Reading an antibody interface on a small sulfur carrier protein, one change at a time

The target is the molybdopterin synthase sulfur carrier subunit from Candidatus Bipolaricaulota, a small protein that carries sulfur for building the molybdenum cofactor. The site poses a mixed chemical problem: greasy and aromatic side chains lie close to arginines, a lysine and aspartates. A binder has to cover the greasy part without burying charges that have no partner. The binder here is an antibody Fv, with a heavy chain (HC) and a light chain (LC). All the structures and all the binding outcomes below are computed: they are predictions from a structure prediction model, presumably reasonable guesses, and not measured results.

Target sequence: MKISVKLFGEFRAVVGADRLDLDLPEGTTCGEALRILAEREPVLGPLLFKEGRLREHLHVFVNGRNVAHLRGEATRLASGDAMTFFPPISGG

Starting antibody: VH: QVQLQQSGTELKKPGASVKISCKATGYTFTSYSIEWIKQRPGHGLEWIGEILPKKGNTNYNENFKGKATFTANTSSNTVYMQLSSLTSEDSAVYYCARSVGDIGLDYWGQGTLVTVSA VL: DIVMTQSQKFMSTSVGDRVSVTCKASQNVFYMLAWYQEKPGQSPKTLIYSGSNRASGVPDRFTGSASGTDFTLTITNVQSEDLAEYFCQQILFPPYTFGGGTKLEIK

Predicted complex (target, then binder):
């Protein structure tokens, strides 16, 4: 299944690109997708994960809905879904 | 430095098609998406969709599926938008613009006027 | 689709005045909002991105602010060259919709 990711802020800066496309196995969760993305773009790893866990301050959305109100990292993706994640706004 | 140069004014009859070009210079063409915007007098701006030139992946506003088709030629650093089955509702200025994540549309083409009349 | 509403289509002001252009999103778009200026006969250009950051070359009399889903572009010490149409756009969730625009006239 194909998932498109728009990159924001620090994530865009470290990757040097506006978008990334992922080809994922059917039934991949958003947590698994983020790990696959970090393997593809290693510079994102420290920004997405700390000690193997997804950073708590990260906003992650599937089709405009915050996964914190779904199944968290276990939220499943489907073909054509939009996964959006961005760094939190800092004071400024 | 960054420049998006669009093709010129188009005069078309209903039922025809038109293909608008947008040539990018001054940056790494494959690193940023190009978005297309429709502007009609009194109707503001409408997002048509986007193309990421690296692999040619597209995303269309549902309202423009079947109307607009994007392609890219990475050898010429040019994206194209084709509008099919033209009607008077397609008469507008069309912009291409470079998308940069959380900045939005930082550089815009000069616009291409399309006029559809019998 | 996220609806971006600019409730005032026309505004009239004078040189030296303060004016505020408003934009309301139909759902939370966080800080992912841009403001554009379209002067007569010119292509739009970015004024404000990420809700409050001025783009390069934009005078500091242009300020963006946000409260929830309500976004404001404030222009202080309005100048004659500020005659333009101002658009907001949410840039977080596709389709990346625009507000209807606000035309600012300078008396």
């Amino acid at each position: 299944m194909k998932i498109s990711v728009k990159l924001f802020g620090e994530f865009r800066a470290v990757v040097g690109a506006d978008r990334l496309d992922l080809d994922l196995p059917e039934g991949t969760t958003c947590g698994e997708a983020l790990r696959i993305l970090a393997e593809r773009e290693p510079v994102l790893g420290p920004l997405l994960f700390k000690e193997g866990r997804l950073r708590e301050h990260l906003h992650v959305f599937v089709n405009g809905r915050n996964v914190a109100h779904l199944r968290g990292e276990a939220t499943r993706l489907a073909s054509g879904d939009a996964m959006t994640f961005f760094p939190p706004i800092s004071g400024g | 430095q960054v420049q998006l140069q669009q093709s010129g004014t188009e005069l078309k009859k209903p039922g025809a098609s038109v293909k608008i070009s947008c040539k990018a210079t001054g940056y790494t063409f494959t690193s940023y998406s190009i978005e297309w915007i429709k502007q009609r007098p009194g109707h503001g701006l409408e997002w048509i969709g986007e193309i990421l030139p690296k692999k040619g992946n597209t995303n269309y506003n549902e309202n423009f599926k079947g109307k607009a088709t994007f392609t890219a030629n990475t050898s010429s650093n040019t994206v194209y938008m084709q509008l099919s089955s033209l009607t008077s509702e397609d008469s507008a200025v069309y912009y291409c613009a470079r998308s940069v994540g959380d900045i939005g549309l930082d550089y815009w083409g000069q616009g291409t006027l399309v006029t559809v009349s019998a | 689709d996220i609806v971006m509403t600019q409730s005032q289509k026309f505004m009239s002001t004078s040189v030296g005045d303060r004016v505020s252009v408003t934009c309301k999103a139909s759902q939370n778009v966080f800080y992912m909002l841009a403001w554009y200026q379209e002067k007569p006969g010119q292509s739009p250009k970015t004024l404000i991105y990420s809700g409050s950051n001025r783009a390069s070359g934009v005078p500091d009399r242009f300020t963006g602010s946000a409260s929830g889903t309500d976004f404001t572009l404030t222009i202080t010490n309005v100048q004659s060259e500020d005659l333009a149409e101002y658009f907001c756009q949410q840039i977080l969730f596709p389709p990346y919709t625009f507000g209807g625009g606000t035309k600012l006239e300078i008396k």

Residues are numbered sequentially along each chain. In the starting model, HC E35 and E50 form salt bridges with target R19, and HC D102 forms one with target R12. LC F30, Y31, M32, L92 and F93 cover a greasy patch that includes target F8, F61 and F86. Each mutant is compared with the baseline, meaning the best design so far.

1. What's the likely effect of HC N57L with LC Y31I? HC N57, in CDR-H2, hydrogen-bonds to target D21 and packs against it. LC Y31, in CDR-L1, packs on F86 and I89 and hydrogen-bonds to the backbone of P87. Likely a large loss in binding, so the baseline stays the starting design. The model no longer settles on a trustworthy pose, so there are no new contacts to read. Both replacements are greasy and cannot make the side-chain hydrogen bonds of the originals, which may be part of the reason. The pair was tested together, so the blame can't be divided.

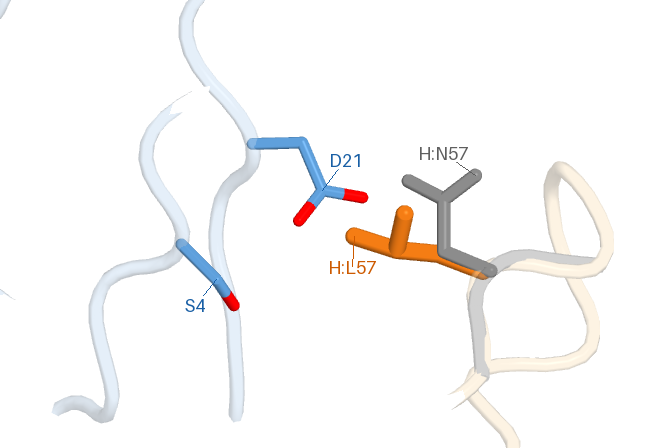
HC N57L, old side chain in gray and new one in orange, laid onto the earlier design's pose beside target residues S4 and D21 in blue. Dashes in these pictures mark polar contacts in a single prediction; only those that persist from model to model count as bonds in the text.

2. Should HC S33I with LC Y31S be considered a gain-of-binding variant? HC S33, in CDR-H1, hydrogen-bonds to target D18, and LC Y31 has the F86, I89 and P87 contacts just described. No, it is predicted to lose binding, and by a wide margin; the baseline is unchanged. Again no dependable arrangement emerges. Isoleucine cannot hydrogen-bond to D18 through its side chain, and serine is too small to replace a tyrosine ring, so either change could plausibly hurt.

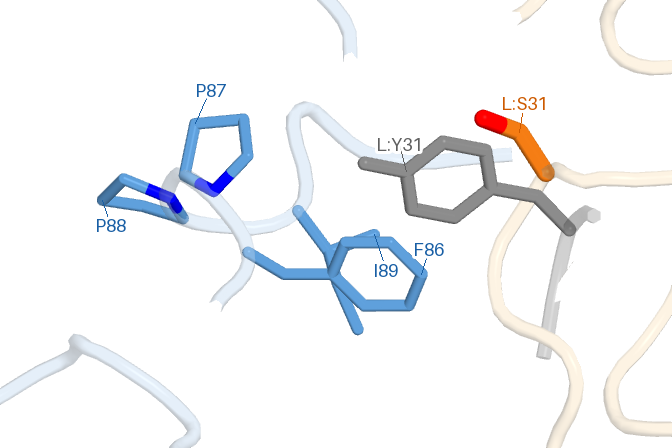
LC Y31S beside target residues F86, P87, P88 and I89.

3. What is the expected binding outcome of HC E35I with HC E50D? Both glutamates, E35 in CDR-H1 and E50 in CDR-H2, form salt bridges with target R19. Probably much diminished binding, and the baseline holds. The modelled interface is too uncertain to interpret. E35I removes a negative charge facing an arginine, which is a likely cost. E50D keeps the charge on a shorter side chain, and this mutant can't show whether that matters by itself.

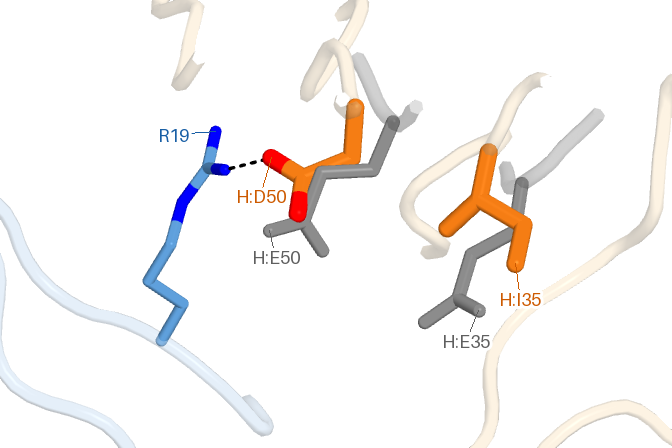
HC E50D and HC E35I beside target residue R19.

4. What happens to binding in the mutant with HC S33R, HC D102G and LC Y31S? HC S33 bonds to target D18. HC D102, in CDR-H3, packs on F8, hydrogen-bonds to the backbone of G9 and forms a salt bridge with R12. LC Y31 covers F86 and I89 and bonds to the backbone of P87. It likely goes down sharply, leaving the baseline where it was. No reliable pose is left to inspect. Glycine has no side chain with which to keep any of D102's three side-chain contacts, so that change is a reasonable suspect, though not a proven one.

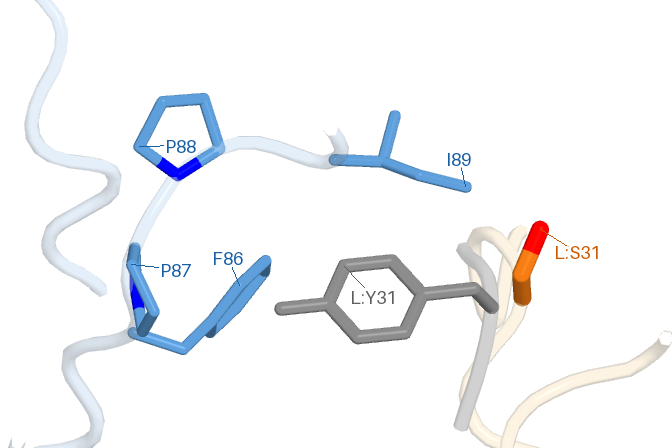
LC Y31S, laid onto the earlier design's pose, beside target residues F86, P87, P88 and I89.

5. Could you be kind and say whether, after HC E50T, LC Y31A and LC L92Q, the binder attaches to the target better than before? HC E50 pairs with target R19, LC Y31 sits against F86 and I89, and LC L92, in CDR-L3, packs on F8 and F86. No, it is expected to attach far less well, and the baseline survives. The prediction offers no firm placement. The changes take away a charge, an aromatic ring and a greasy side chain, each matched to its neighbors on the target; their separate costs remain unknown.

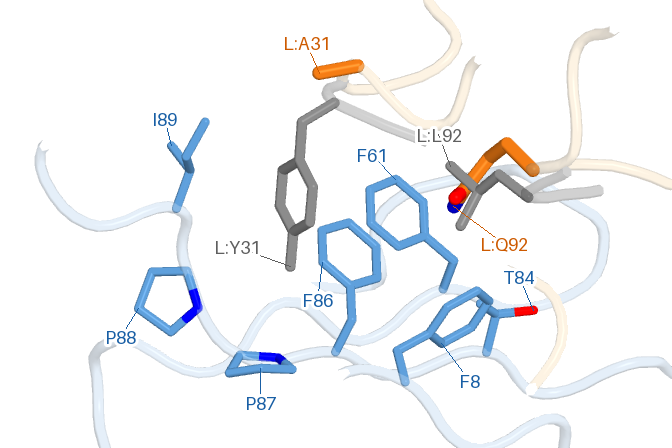
LC Y31A and LC L92Q, laid onto the earlier design's pose, beside target residues F8, F61, T84, F86, P87, P88 and I89.

6. Comment on whether HC S31K, N57R and G101S together favour or disfavour binding to the target. HC S31, in CDR-H1, shares a backbone-to-backbone hydrogen bond with target D18; HC N57 bonds to D21; HC G101, in CDR-H3, bonds to D18 through its backbone. The trio is predicted to favour binding, and all three changes are carried into the new baseline. R57 now forms a salt bridge with D21, although it also lies near the like-charged R19. S101 keeps the backbone bond to D18, adds a side-chain bond to the backbone of L7, and packs on K6, F8 and D18. K31 only grazes G16 and D18. The opposite charges of R57 and D21 offer one likely reason, but the gain belongs to the trio.

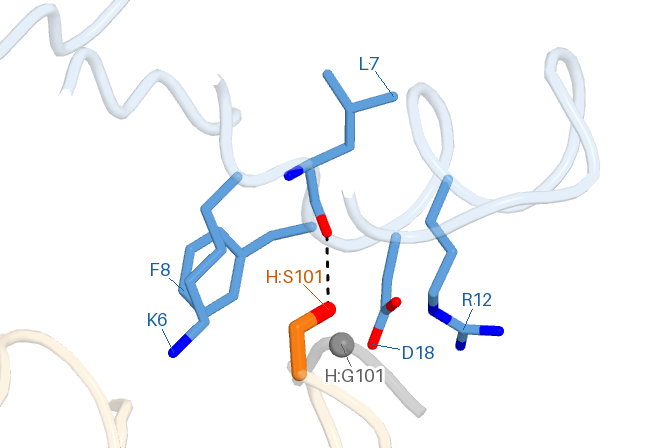
HC G101S beside target residues K6, L7, F8, R12 and D18.

7. What's the likely effect of HC S101D? In the baseline, S101 bonds to the backbone of target L7, packs on K6, F8 and D18, and uses its own backbone to bond to D18. Likely a large loss in binding, so S101 stays. This is a single change, so the predicted drop can be assigned to it. No confident new contacts are available, but a negative side chain placed close to the negative D18 probably meets repulsion.

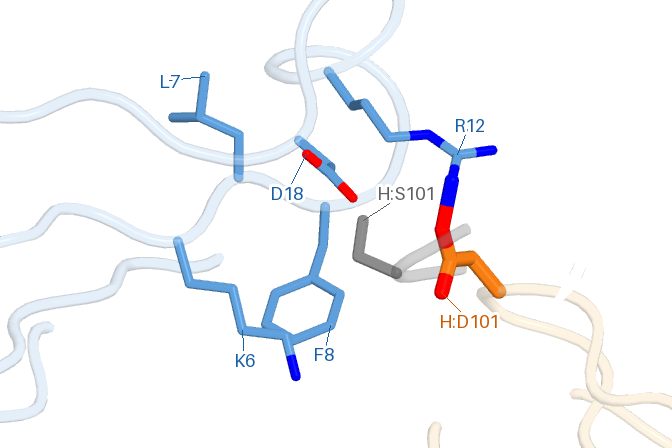
HC S101D beside target residues K6, L7, F8, R12 and D18.

8. Should LC F30Y be considered a gain-of-binding variant? LC F30, in CDR-L1, packs on target H59, F61 and F86. No, binding is predicted to be neutral, and the baseline keeps F30. Y30 packs on the same three residues. Tyrosine retains the aromatic ring, which probably explains why so little changes.

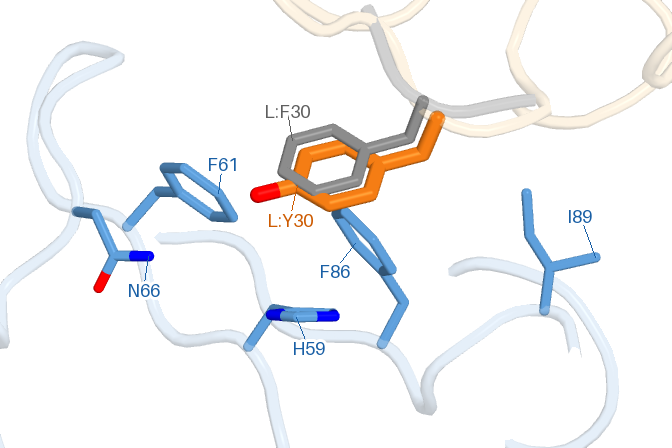
LC F30Y beside target residues H59, F61, N66, F86 and I89.

9. What is the expected binding outcome of HC K55Y? K55, in CDR-H2, makes only slight contact with target D21 in the current baseline. Probably improved binding, and Y55 joins the baseline. The tyrosine packs on L20 and D21. Nearby, HC S33 gains a hydrogen bond to R19 and HC L52 packs on R19 again. An aromatic ring likely suits the greasy L20 better than a charged lysine does, and because the change stands alone, the predicted gain is its own.

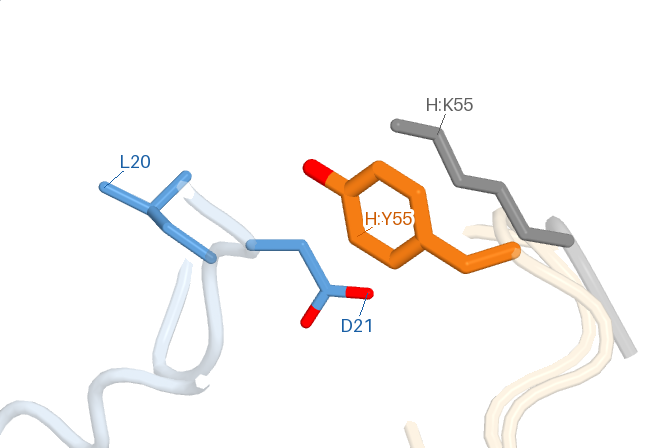
HC K55Y beside target residues L20 and D21.

10. What happens to binding in the mutant with HC S101A, LC F30Y and LC M32L? HC S101 has its bonds to L7 and D18, LC F30 packs on H59, F61 and F86, and LC M32, in CDR-L1, packs on F8 and F86. It likely goes down, and none of the three is kept. Both light-chain replacements touch the same target residues as before. A101 keeps the packing and the backbone bond to D18 but loses the side-chain bond to the backbone of L7. That lost polar contact is the visible difference and a likely contributor, though the trio doesn't isolate it.

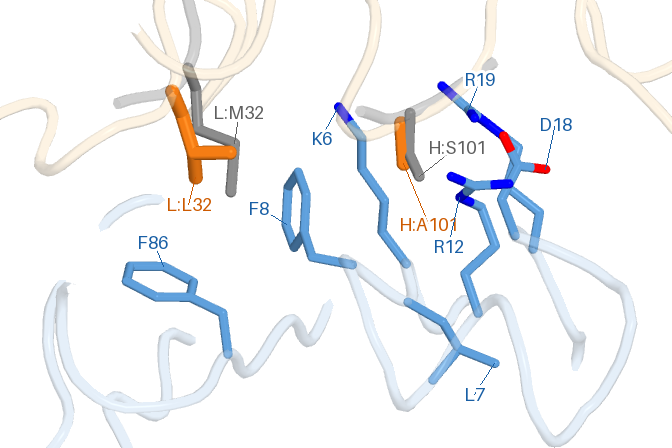
HC S101A and LC M32L beside target residues K6, L7, F8, R12, D18, R19 and F86.

11. Could you be kind and say whether, after HC L52V, LC F30Y, LC N53T and LC I91V, the binder attaches to the target better than before? HC L52 packs on target R19, LC F30 has its three aromatic-patch contacts, LC N53 in CDR-L2 has no steady contact, and LC I91 in CDR-L3 bonds to K6 through its backbone. Yes, it is predicted to attach better, and all four changes enter the baseline. Yet the replacements reproduce the old contacts almost exactly, while HC S33 loses its bond to R19. The contacts don't explain this gain, and no single change can claim it.

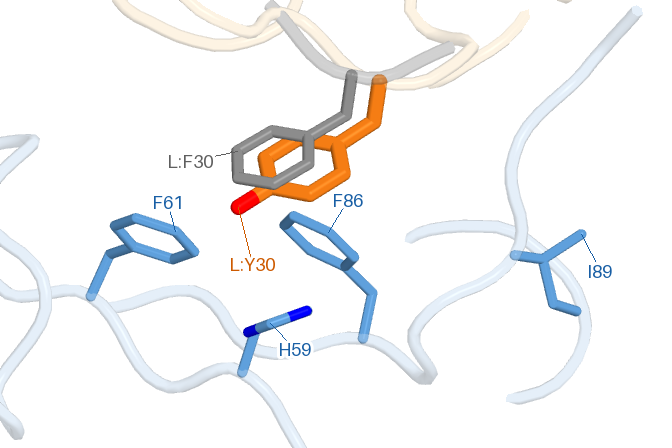
LC F30Y beside target residues H59, F61, F86 and I89.

12. Comment on whether LC F93W with LC Y96W favours or disfavours binding to the target. Both residues sit in CDR-L3: F93 packs on target F61 and G64, and Y96 hydrogen-bonds to K6. The pair is predicted to disfavour binding strongly, so the baseline keeps F93 and Y96. W93 shifts to N63, G64, A82 and T84 and loses F61. W96 packs on K6 without the hydrogen bond, and LC L92 loses its contact with F8. New polar contacts from HC E35 and S101 don't make up the difference. The larger tryptophans may crowd this region, but the two can't be judged separately.

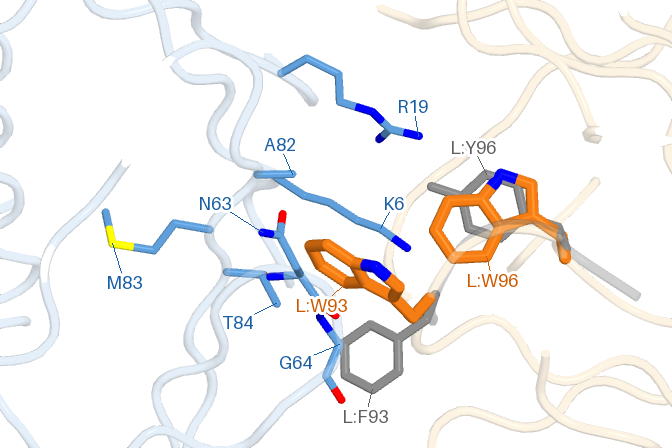
LC F93W and LC Y96W beside target residues K6, R19, N63, G64, A82, M83 and T84.

13. What's the likely effect of HC G56N? G56, in CDR-H2, has no steady contact with the target. Likely no real change, and G56 stays. N56 finds no steady contact either, which fits the neutral prediction.

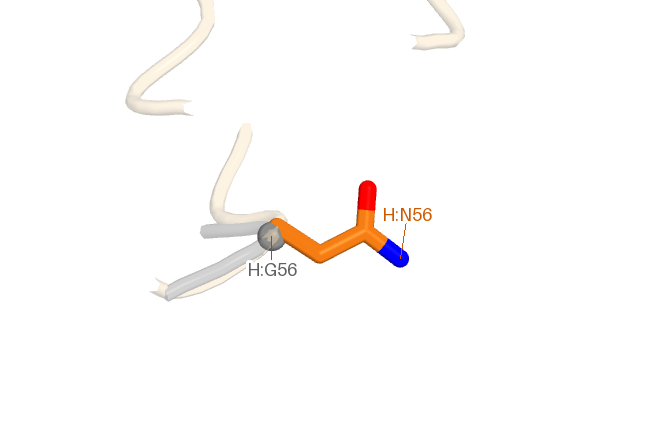
HC G56N, with no target residue close enough to be drawn.

14. Should HC P53I with HC V100Y be considered a gain-of-binding variant? P53, in CDR-H2, has no steady contact, while V100, in CDR-H3, packs on target R12. Yes, it is predicted to gain binding, and both changes are carried forward. Y100 packs on R12, A17 and D18 and hydrogen-bonds to the backbone of G16 and A17. HC I103 also comes to pack on R12, while R57 loses its packing on D21. I53 still touches nothing steadily. Tyrosine's larger, partly polar side chain is the likelier source of the gain, although P53I wasn't tested apart from it.

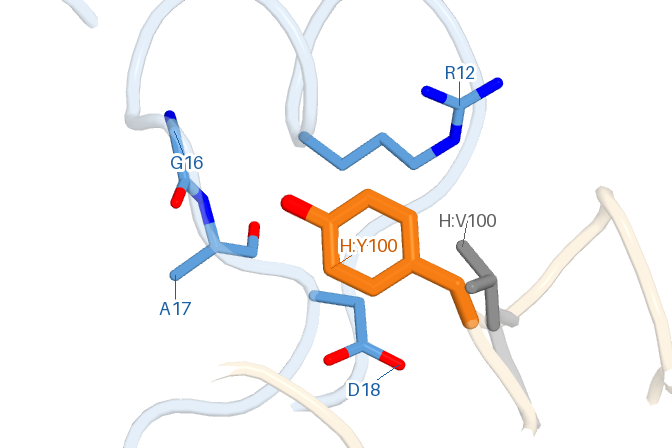
HC V100Y beside target residues R12, G16, A17 and D18.

15. What is the expected binding outcome of HC Y55M, HC Y100S, LC Y30R and LC Y96R? HC Y55 packs on target L20 and D21 and bonds to the backbone of D21. HC Y100 has the R12, G16, A17 and D18 contacts just described. LC Y30 packs on H59, F61 and F86 and bonds to H59, and LC Y96 bonds to K6. Probably much diminished binding, so the baseline stands. The model finds no convincing pose. Four tyrosines go at once, and R96 would put a positive charge near the positive K6, a plausible problem among several.

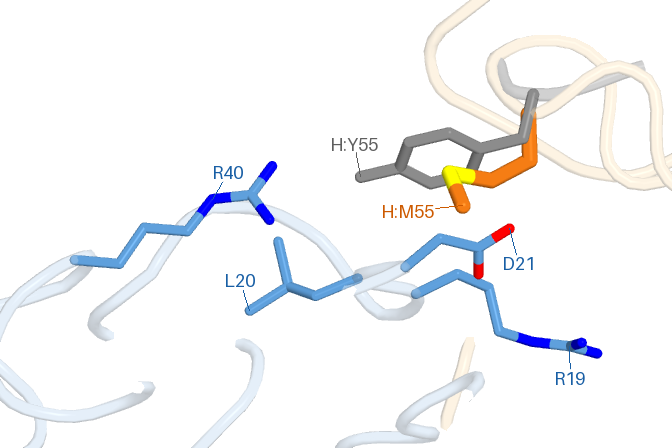
HC Y55M, laid onto the earlier design's pose, beside target residues R19, L20, D21 and R40.

The best design is therefore the baseline set by mutant 14, predicted to bind far better than the start. It carries HC S31K, L52V, P53I, K55Y, N57R, V100Y and G101S, and LC F30Y, N53T and I91V.

Final antibody: VH: QVQLQQSGTELKKPGASVKISCKATGYTFTKYSIEWIKQRPGHGLEWIGEIVIKYGRTNYNENFKGKATFTANTSSNTVYMQLSSLTSEDSAVYYCARSYSDIGLDYWGQGTLVTVSA VL: DIVMTQSQKFMSTSVGDRVSVTCKASQNVYYMLAWYQEKPGQSPKTLIYSGSTRASGVPDRFTGSASGTDFTLTITNVQSEDLAEYFCQQVLFPPYTFGGGTKLEIK

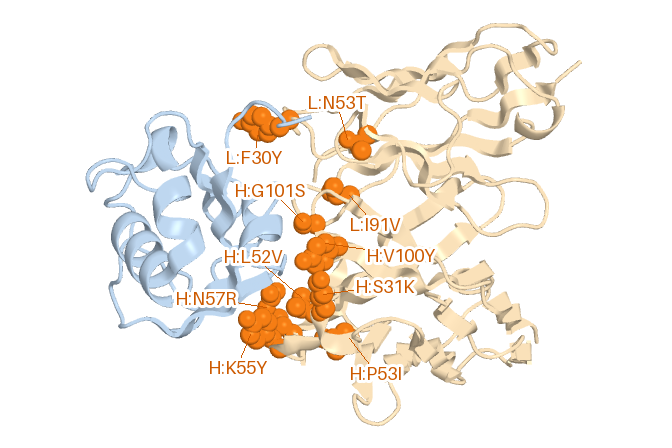
The whole final complex, with the target in pale blue, the binder in pale orange, and side chains that differ from the start as orange spheres.

What does this target want from a binder? On the heavy chain, the predictions favor negative side chains facing its arginines: E50 toward R19 and D102 toward R12. Mutants that altered either one did badly, though always with other changes. Position 57 seems to want a polar partner for D21, and arginine serves in the final model. Position 55 favors tyrosine over lysine, the clearest single gain here. Position 100 appears to suit tyrosine too, with P53I as a caveat. Position 101 favors a small polar serine. Aspartate there is predicted to be costly by itself, and alanine appeared only in a weaker trio.

On the light chain, the predictions favor keeping the greasy and aromatic surface of residues 30, 31, 32, 92 and 93 against F8, F61, F86 and I89. Position 30 accepts phenylalanine or tyrosine about equally when tested alone. Every mutant that replaced Y31 fared far worse, but never as a lone change. Y96 is best left to bond with K6. The things to avoid are an acid beside D18, the loss of charges that pair with R19 or R12, and, more tentatively, oversized rings at LC 93 and 96.